The chemical problem at this site on the helix-turn-helix of a DDE superfamily endonuclease from Paracoccus was its mixed surface. Acidic side chains sat among aliphatic and aromatic ones, across helices and a short loop, so a binder had to cover nonpolar surface without stripping water from charges it could not satisfy. The binder here was a 118-residue nanobody (VHH).

Target sequence: MSQERIFDRRRSASVARRGHVHAIDRDAFLRRWSLLMIASFSTREQCAVYFDVTYQTSCNWFDGLCRPYGDIVDHAVATLPRYAEIMQGR

Starting nanobody: EVQLVESGGGLVQPGGSLTLSCAASGSLSSFASVAWYRQAPGKKRELVAGINSNGTTLYMDSVKGRFTISRDNAKNSVYLQMNSLRAEDTAVYYCAARERYGLGYDYWGQGTLVTVSS

In silico complex, binder last:
Amino acid sequence: MSQERIFDRRRSASVARRGHVHAIDRDAFLRRWSLLMIASFSTREQCAVYFDVTYQTSCNWFDGLCRPYGDIVDHAVATLPRYAEIMQGR
Amino acid sequence: EVQLVESGGGLVQPGGSLTLSCAASGSLSSFASVAWYRQAPGKKRELVAGINSNGTTLYMDSVKGRFTISRDNAKNSVYLQMNSLRAEDTAVYYCAARERYGLGYDYWGQGTLVTVSS
């Protein structure tokens, strides 16, 4: 039982896998990325110049509408002071 | 190795105009962004304006509406048009560039002096 668990068992197998990896929550990521942009930059223009992206991409990030590519995330991890707090819950 | 050379500084009266140029010795398209900074005597160097490779611009509040940054990739140059100049705009102006994969502005010119004198 409780495995609805079987689902729960998939979640339980998923729990065994969770000892390794959690499922990605894209909506939570978009929300956190938006918060990071708002916390890190005074304007959408500042963000766009900082990351060398279009103004529209910056606006979409602020509004939680699209994800950054991995190279942008690497840059943010290395340089934005509030990355760990906002993206990783630290 | 890319070098940045500023030109166009000089003495100008309040309300006047001046155009600064920043010429790159290599391809400007290899930079993620180019910016103008300025430093007045006894003050910290501050960002004045920036432009990235897709043409998005950024200005500090005190120069918005008076200064315009632009780039000309064919001439490997970035320009700062300065209008309605004020005494507080007096500073050494530096062109700076950041590589596409660089984390900060690592390329700097030697600066050009702008003096706004009443």

Structures and outcomes were computed rather than measured, with each substitution's effect inferred from the predicted interface. Numbering is sequential along each chain, not an antibody scheme. Each candidate was made from the best design so far, the baseline, beginning with a nanobody that could not be placed reliably on the target.

## Candidate 1: G50→F

Grafting G50→F onto CDR2 of the starting design was predicted to loosen its grip on the target. Neither version had a trustworthy pose, so no contact explained why phenylalanine fared worse. Glycine stayed.

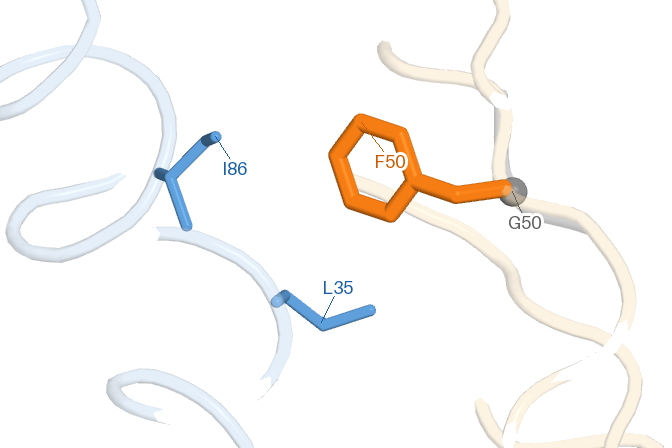
G50→F near target L35 and I86, with the old binder laid onto the new pose, the old side chain gray, the new one orange and target residues blue. Throughout, dashed lines are the polar contacts of just the one model drawn; the text counts only contacts that most of the models share.

## Candidate 2: L58→Y

Carrying L58→Y in CDR2, the nanobody was predicted to bind better than the baseline. A credible pose emerged, with Y58 resting against target E45 and Q46. A broad ring with a polar tip may have suited those long polar side chains better than leucine did, although there were no reliable earlier contacts to compare. This became the baseline.

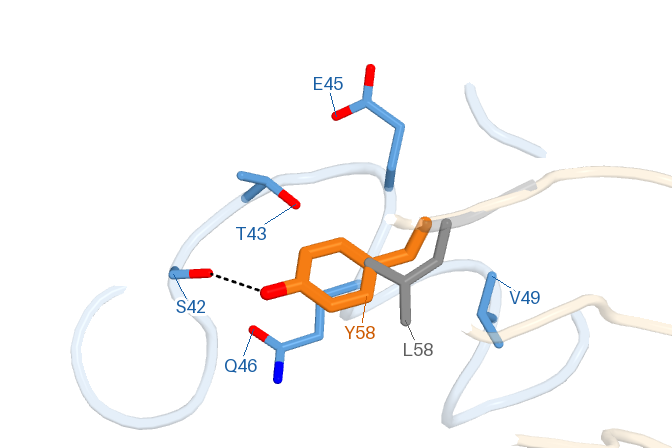
L58→Y beside target E45, Q46 and V49.

## Candidate 3: Y101→F

Y101→F in CDR3, compared with the baseline, was predicted to preserve affinity. Neither ring made a lasting contact with the target, so the hydroxyl apparently had little to do in this pose. Tyrosine was retained.

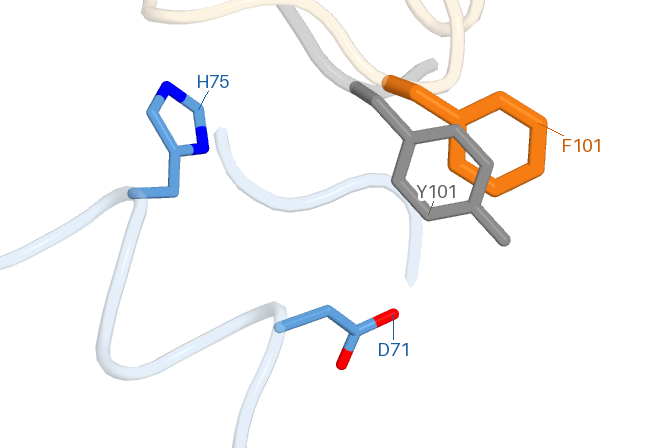
Y101→F with target D71 and H75.

## Candidate 4: Y58→F

If tested, Y58→F in CDR2 was expected to come out about level with the baseline. Phenylalanine lay against target E45 and Q46 as tyrosine had, suggesting that this packing did not need the hydroxyl. Elsewhere, binder S33 lost its hydrogen bond to the backbone of target V49 at no evident net cost. The baseline kept Y58.

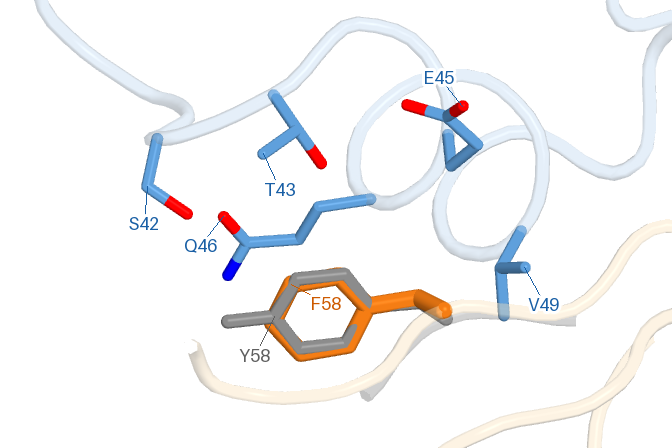
Y58→F beside target E45, Q46 and V49.

## Candidate 5: S33→V

Relative to the baseline, S33→V in CDR1 seemed to favor complex formation in the prediction. Serine had hydrogen-bonded to the backbone of target V49, whereas valine packed against that residue, and the pose shifted. A serine hydroxyl gives up bonds to water to make such a bond, so covering a nonpolar side chain was plausibly the better bargain. V33 was carried forward alongside Y58.

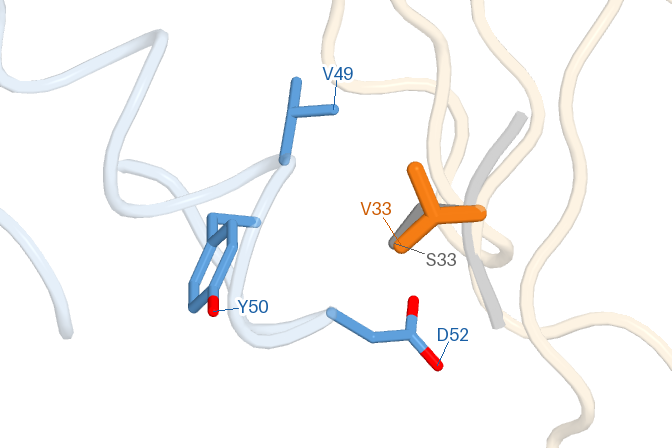
S33→V with target V49, Y50 and D52.

## Candidate 6: G50→D and R98→I

Introduced together, G50→D in CDR2 and R98→I in CDR3 were a large setback for predicted binding. Binder G50 had only grazed target V49, while R98 had hydrogen-bonded to the backbone of target Y50 and leaned on target H75. The variant had no reliable pose. Aspartate may have put a charge against nonpolar surface, and isoleucine has no side-chain donor, but the blame could not be divided. Both were discarded.

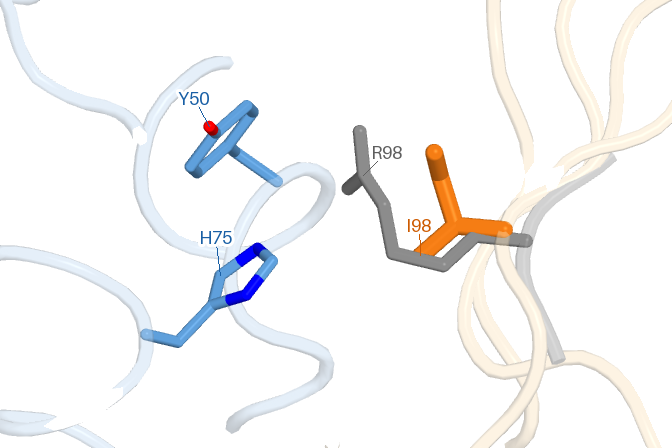
R98→I near target Y50 and H75, with the variant laid onto the earlier pose.

## Candidate 7: S53→Y and T56→N

Adding S53→Y and T56→N to CDR2 greatly weakened the modelled grip. Binder S53 had hydrogen-bonded to target D52 through both backbone and side chain, and T56 had sat against target V49. Afterwards the nanobody could not be placed with confidence. Tyrosine may have been too bulky for serine's role, or asparagine too polar for the valine contact; neither was tried alone. The baseline stood.

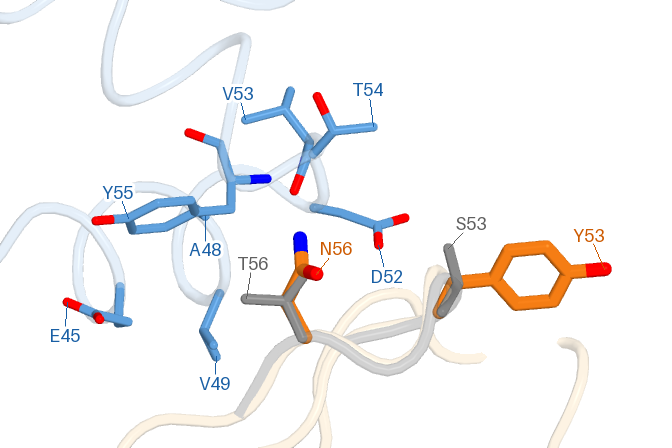
S53→Y and T56→N near target V49, D52 and T54, with the variant laid onto the earlier pose.

## Candidate 8: L103→P

With L103→P in CDR3, the nanobody was predicted to bind far worse than the baseline. Neither residue touched the target consistently, so direct contacts did not explain the loss. The pose did move, and proline, which restricts the backbone and lacks an amide hydrogen, may have reshaped the loop. Leucine stayed.

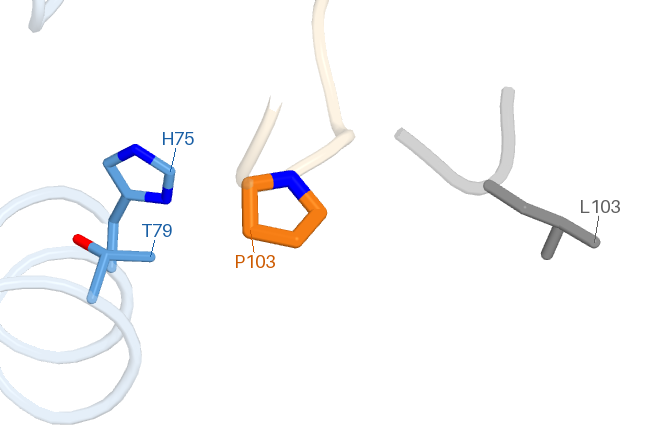
L103→P near target H75 and T79, with the old binder laid onto the new pose.

## Candidate 9: N52→T

N52→T in CDR2, set against the baseline, was predicted to reduce affinity sharply. Binder N52 had hydrogen-bonded to the backbones of target A48 and V53 while packing against target V49 and D52. With threonine, no dependable pose remained. Asparagine's amide can donate and accept hydrogen bonds through separate atoms, and a shorter, branched side chain probably could not span the same backbone groups. N52 was kept.

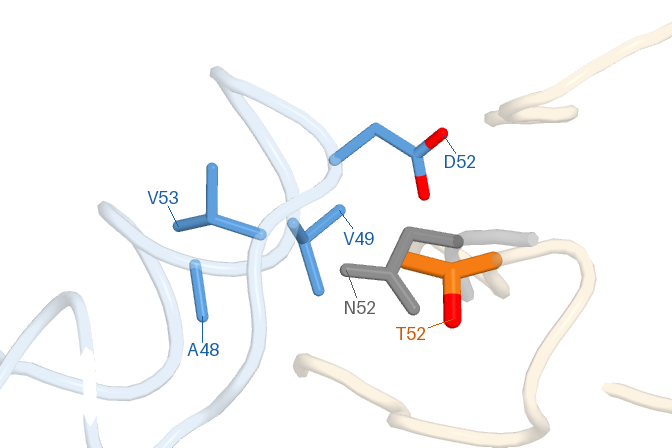
N52→T with target A48, V49, D52 and V53.

## Candidate 10: G50→M and S53→A

If tested, the CDR2 pair G50→M and S53→A was expected to finish far behind the baseline. The pose became uncertain. Methionine added bulk where glycine had just brushed target V49, and alanine removed the hydroxyl that had bonded to target D52. Crowding, the missing hydrogen bond or both could have been responsible, and neither substitution went forward.

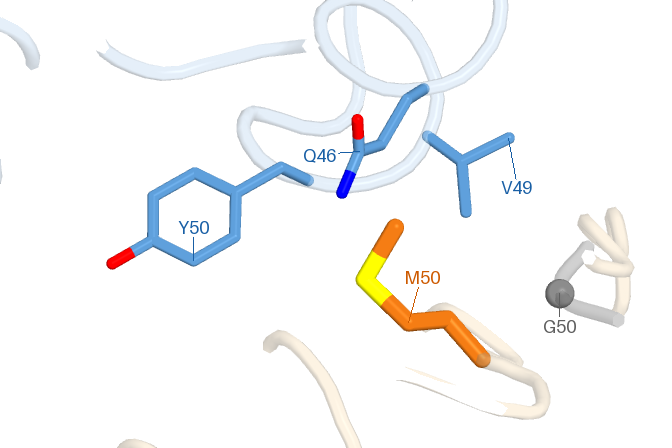
G50→M with target Q46, V49 and Y50.

## Candidate 11: R98→K

Relative to the baseline, R98→K in CDR3 seemed to leave modelled complex formation about the same. Lysine preserved the hydrogen bond to the backbone of target Y50, while its packing moved from target H75 to Y50 and the pose shifted. A long, positively charged donor apparently sufficed here. With no clear gain, arginine remained.

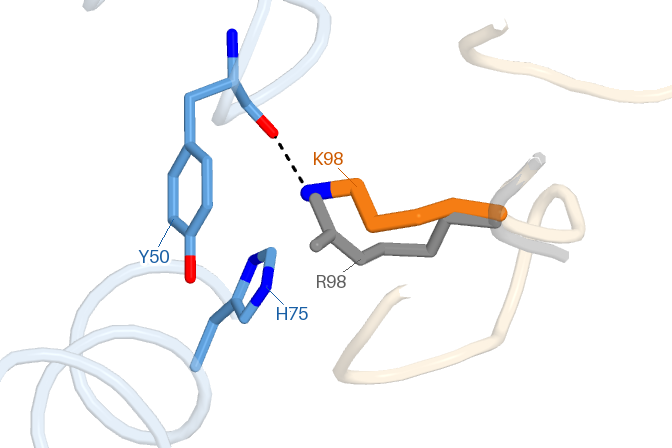
R98→K with target Y50 and H75.

## Candidate 12: S53→P

Introduced into CDR2, S53→P was a major setback for predicted binding. Proline has neither the backbone NH nor the hydroxyl with which serine could hold target D52, and no convincing pose survived. This single substitution suggested that those bonds mattered, although proline could also have distorted the loop. Serine stayed.

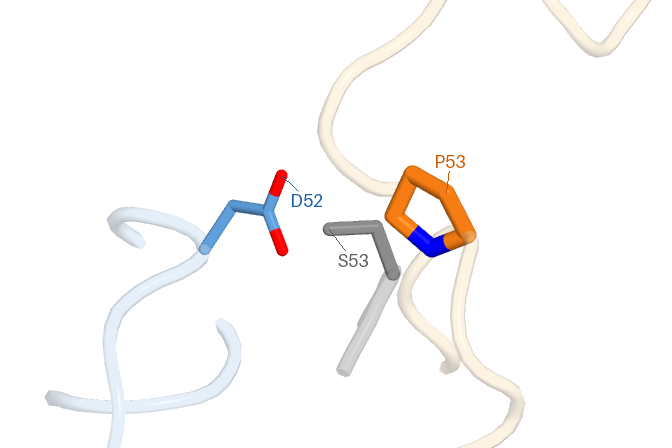
S53→P beside target D52.

## Candidate 13: T56→R and R98→K

Grafting T56→R in CDR2 and R98→K in CDR3 onto the baseline loosened its computed grip severely. T56 had contacted target V49, and R98 target Y50 and H75, but the variant's placement was too uncertain to assign contacts. Because R98→K alone had been tolerated, suspicion fell on T56→R or the combination. A long, charged arginine probably fitted poorly beside target V49. The pair was dropped.

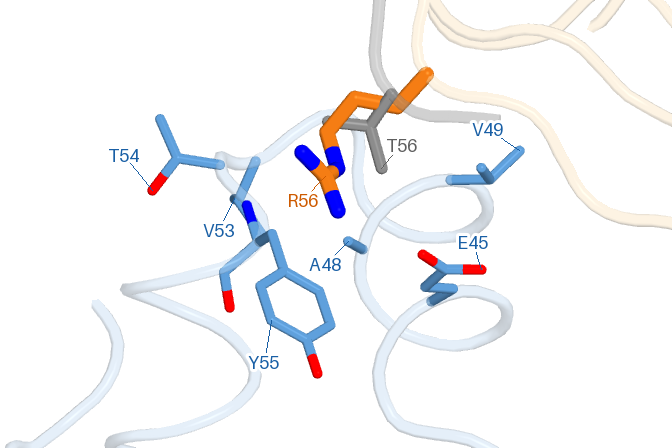
T56→R with target E45, A48, V49 and Y55.

## Candidate 14: V33→D

Carrying V33→D in CDR1, the nanobody was predicted to bind much more weakly than the baseline. Valine had lain against target V49, and aspartate left no reliable pose. Burying a carboxylate on a nonpolar residue would be costly, and nearby target D52 may have repelled it. That reading fitted the order at this position, with valine ahead of serine and far ahead of aspartate. V33 was retained.

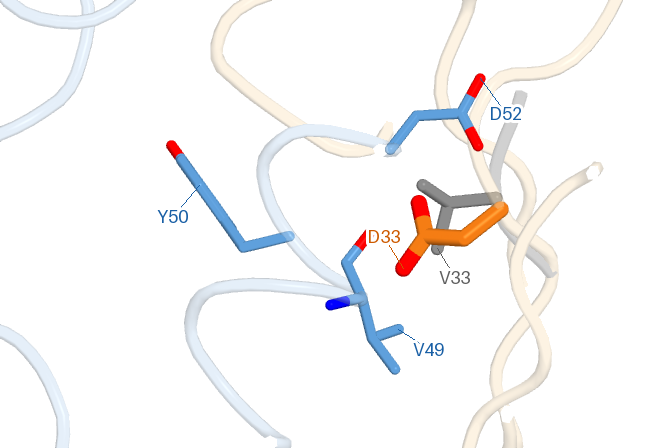
V33→D near target V49, Y50 and D52, with the variant laid onto the earlier pose.

## Candidate 15: T56→V and Y58→S

T56→V with Y58→S, both in CDR2, was predicted to enhance affinity greatly over the baseline. Threonine had packed only against target V49, whereas valine nestled among target E45, A48, V49, T54 and Y55. S58 kept tyrosine's contacts with target E45 and Q46. The pose shifted, and binder N54 moved its hydrogen bond from the backbone of target V53 to that of D52. Over in CDR3, Y101 gained a hydrogen bond and packing with target D71.

Valine is nearly threonine's shape, with a methyl replacing the hydroxyl, so it plausibly buried more easily, while the smaller serine may have let the nanobody settle differently. This comparison could not separate their contributions. Both joined V33 in the new baseline.

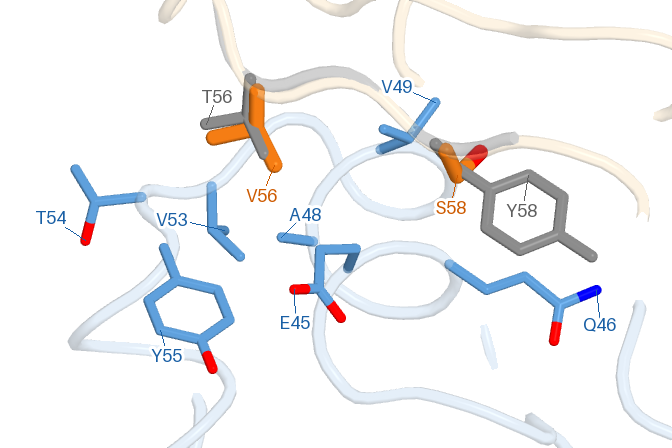
T56→V and Y58→S with target E45, Q46, A48, V49, T54 and Y55.

## Candidate 16: N52→D and S53→R

If tested, N52→D with S53→R in CDR2 was expected to fall well short of the baseline. Binder N52 had bonded to the backbones of target A48 and V53, and binder S53 to target D52; the variant had no trustworthy pose. Aspartate lacks asparagine's donor group and brought negative charge near an acidic residue. Arginine offered a complementary charge but may have been too large. Either could have caused the large loss, and neither was kept.

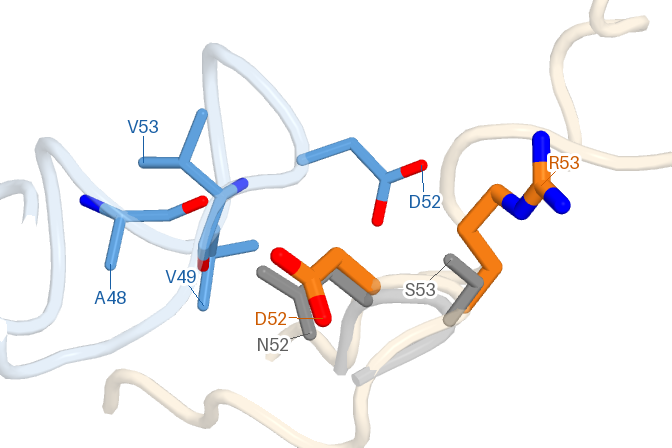
N52→D and S53→R near target A48, V49, D52 and V53, with the variant laid onto the earlier pose.

## Candidate 17: S58→Y

Relative to the baseline, the CDR2 reversion S58→Y was predicted to disfavor complex formation. Tyrosine touched target V49 as well as E45 and Q46, yet binder Y101 lost its hydrogen bond to target D71 and its packing on D71 and H75. This isolated a benefit of serine when V56 was present. Tyrosine had beaten leucine earlier, but here its bulk may have held the nanobody at an angle less suited to CDR3. S58 stayed.

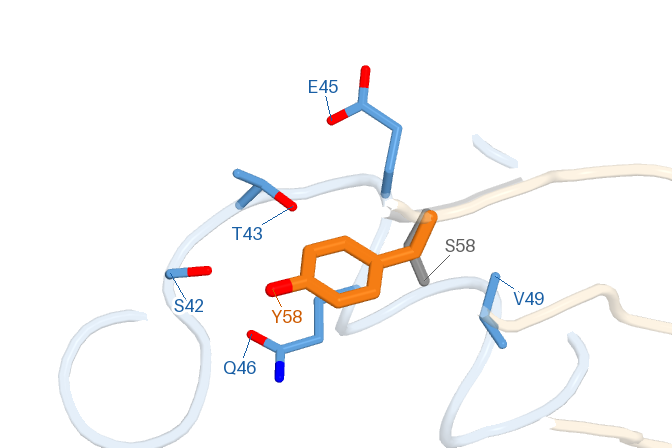
S58→Y beside target E45, Q46 and V49.

## Candidate 18: R100→I

Placed in CDR3, R100→I was a setback for computed binding. Arginine had rested against target D52, whereas isoleucine found no steady partner. Binder L103 picked up contact with target H75, but Y101 let go of target D71 and H75. Arginine may have supplied favorable charge near the aspartate while helping to position the loop, and it was retained.

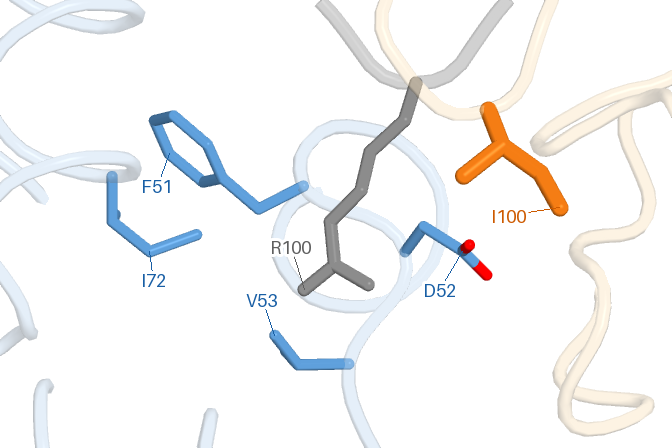
R100→I with target F51, D52, V53 and I72.

## Candidate 19: Y101→Q

Grafting Y101→Q onto CDR3 was predicted to loosen the baseline's grip. Tyrosine had hydrogen-bonded to target D71 and packed against D71 and H75, while glutamine made no persistent contact. The backbone hydrogen bond to target H75 passed from binder G102 to L103, and binder N54 gained a bond to target D52 and packing on target V53, evidently without making up the loss. The ring's reach and flat surface probably mattered in this pose. Y101 stayed.

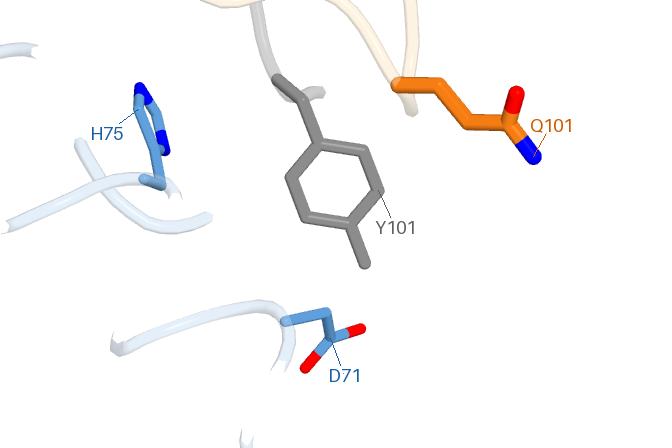
Y101→Q with target D71 and H75.

## The resulting design

The best design overall was candidate 15, which differed from the start by S33→V, T56→V and L58→S. It was predicted to bind far better than the starting nanobody, although confidence in its interface was only moderate.

Final sequence: EVQLVESGGGLVQPGGSLTLSCAASGSLSSFAVVAWYRQAPGKKRELVAGINSNGVTSYMDSVKGRFTISRDNAKNSVYLQMNSLRAEDTAVYYCAARERYGLGYDYWGQGTLVTVSS

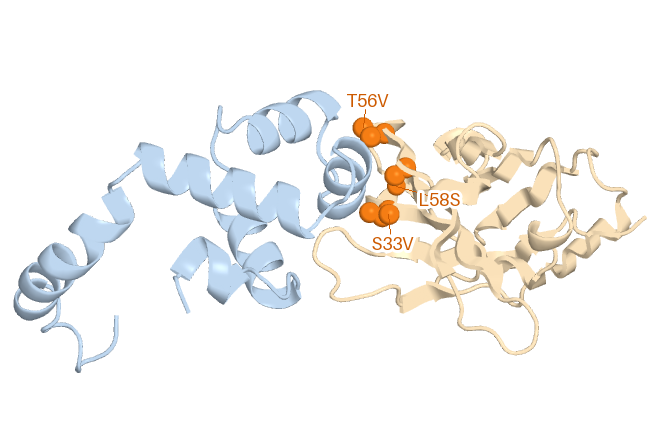
The whole final complex, with the target pale blue, the binder pale orange and the side chains that differ from the start as orange spheres.

For this target, the predictions favored compact nonpolar side chains around target V49, supplied by binder V33 and V56, next to closely fitted polar contacts along the target's loop. Binder N52 offered an amide to the backbones of target A48 and V53, and the small S53 hydrogen-bonded to target D52, which binder A32, N54 and R100 also contacted. With V56 in place, serine was preferred to tyrosine at binder position 58.

In CDR3, they favored a long cationic donor at 98 for the backbone of target Y50, arginine at 100, and tyrosine at 101 against target D71 and H75, with the G102 backbone also bonding to that histidine. Phenylalanine at 101 was tolerated, but was tried only before that position engaged the target.

They argued against aspartate at binder position 33, threonine at 52, and proline at 53 or 103. Bulk or charge at binder position 50 and larger polar residues at 56 also looked best avoided, though that evidence came mostly from paired substitutions.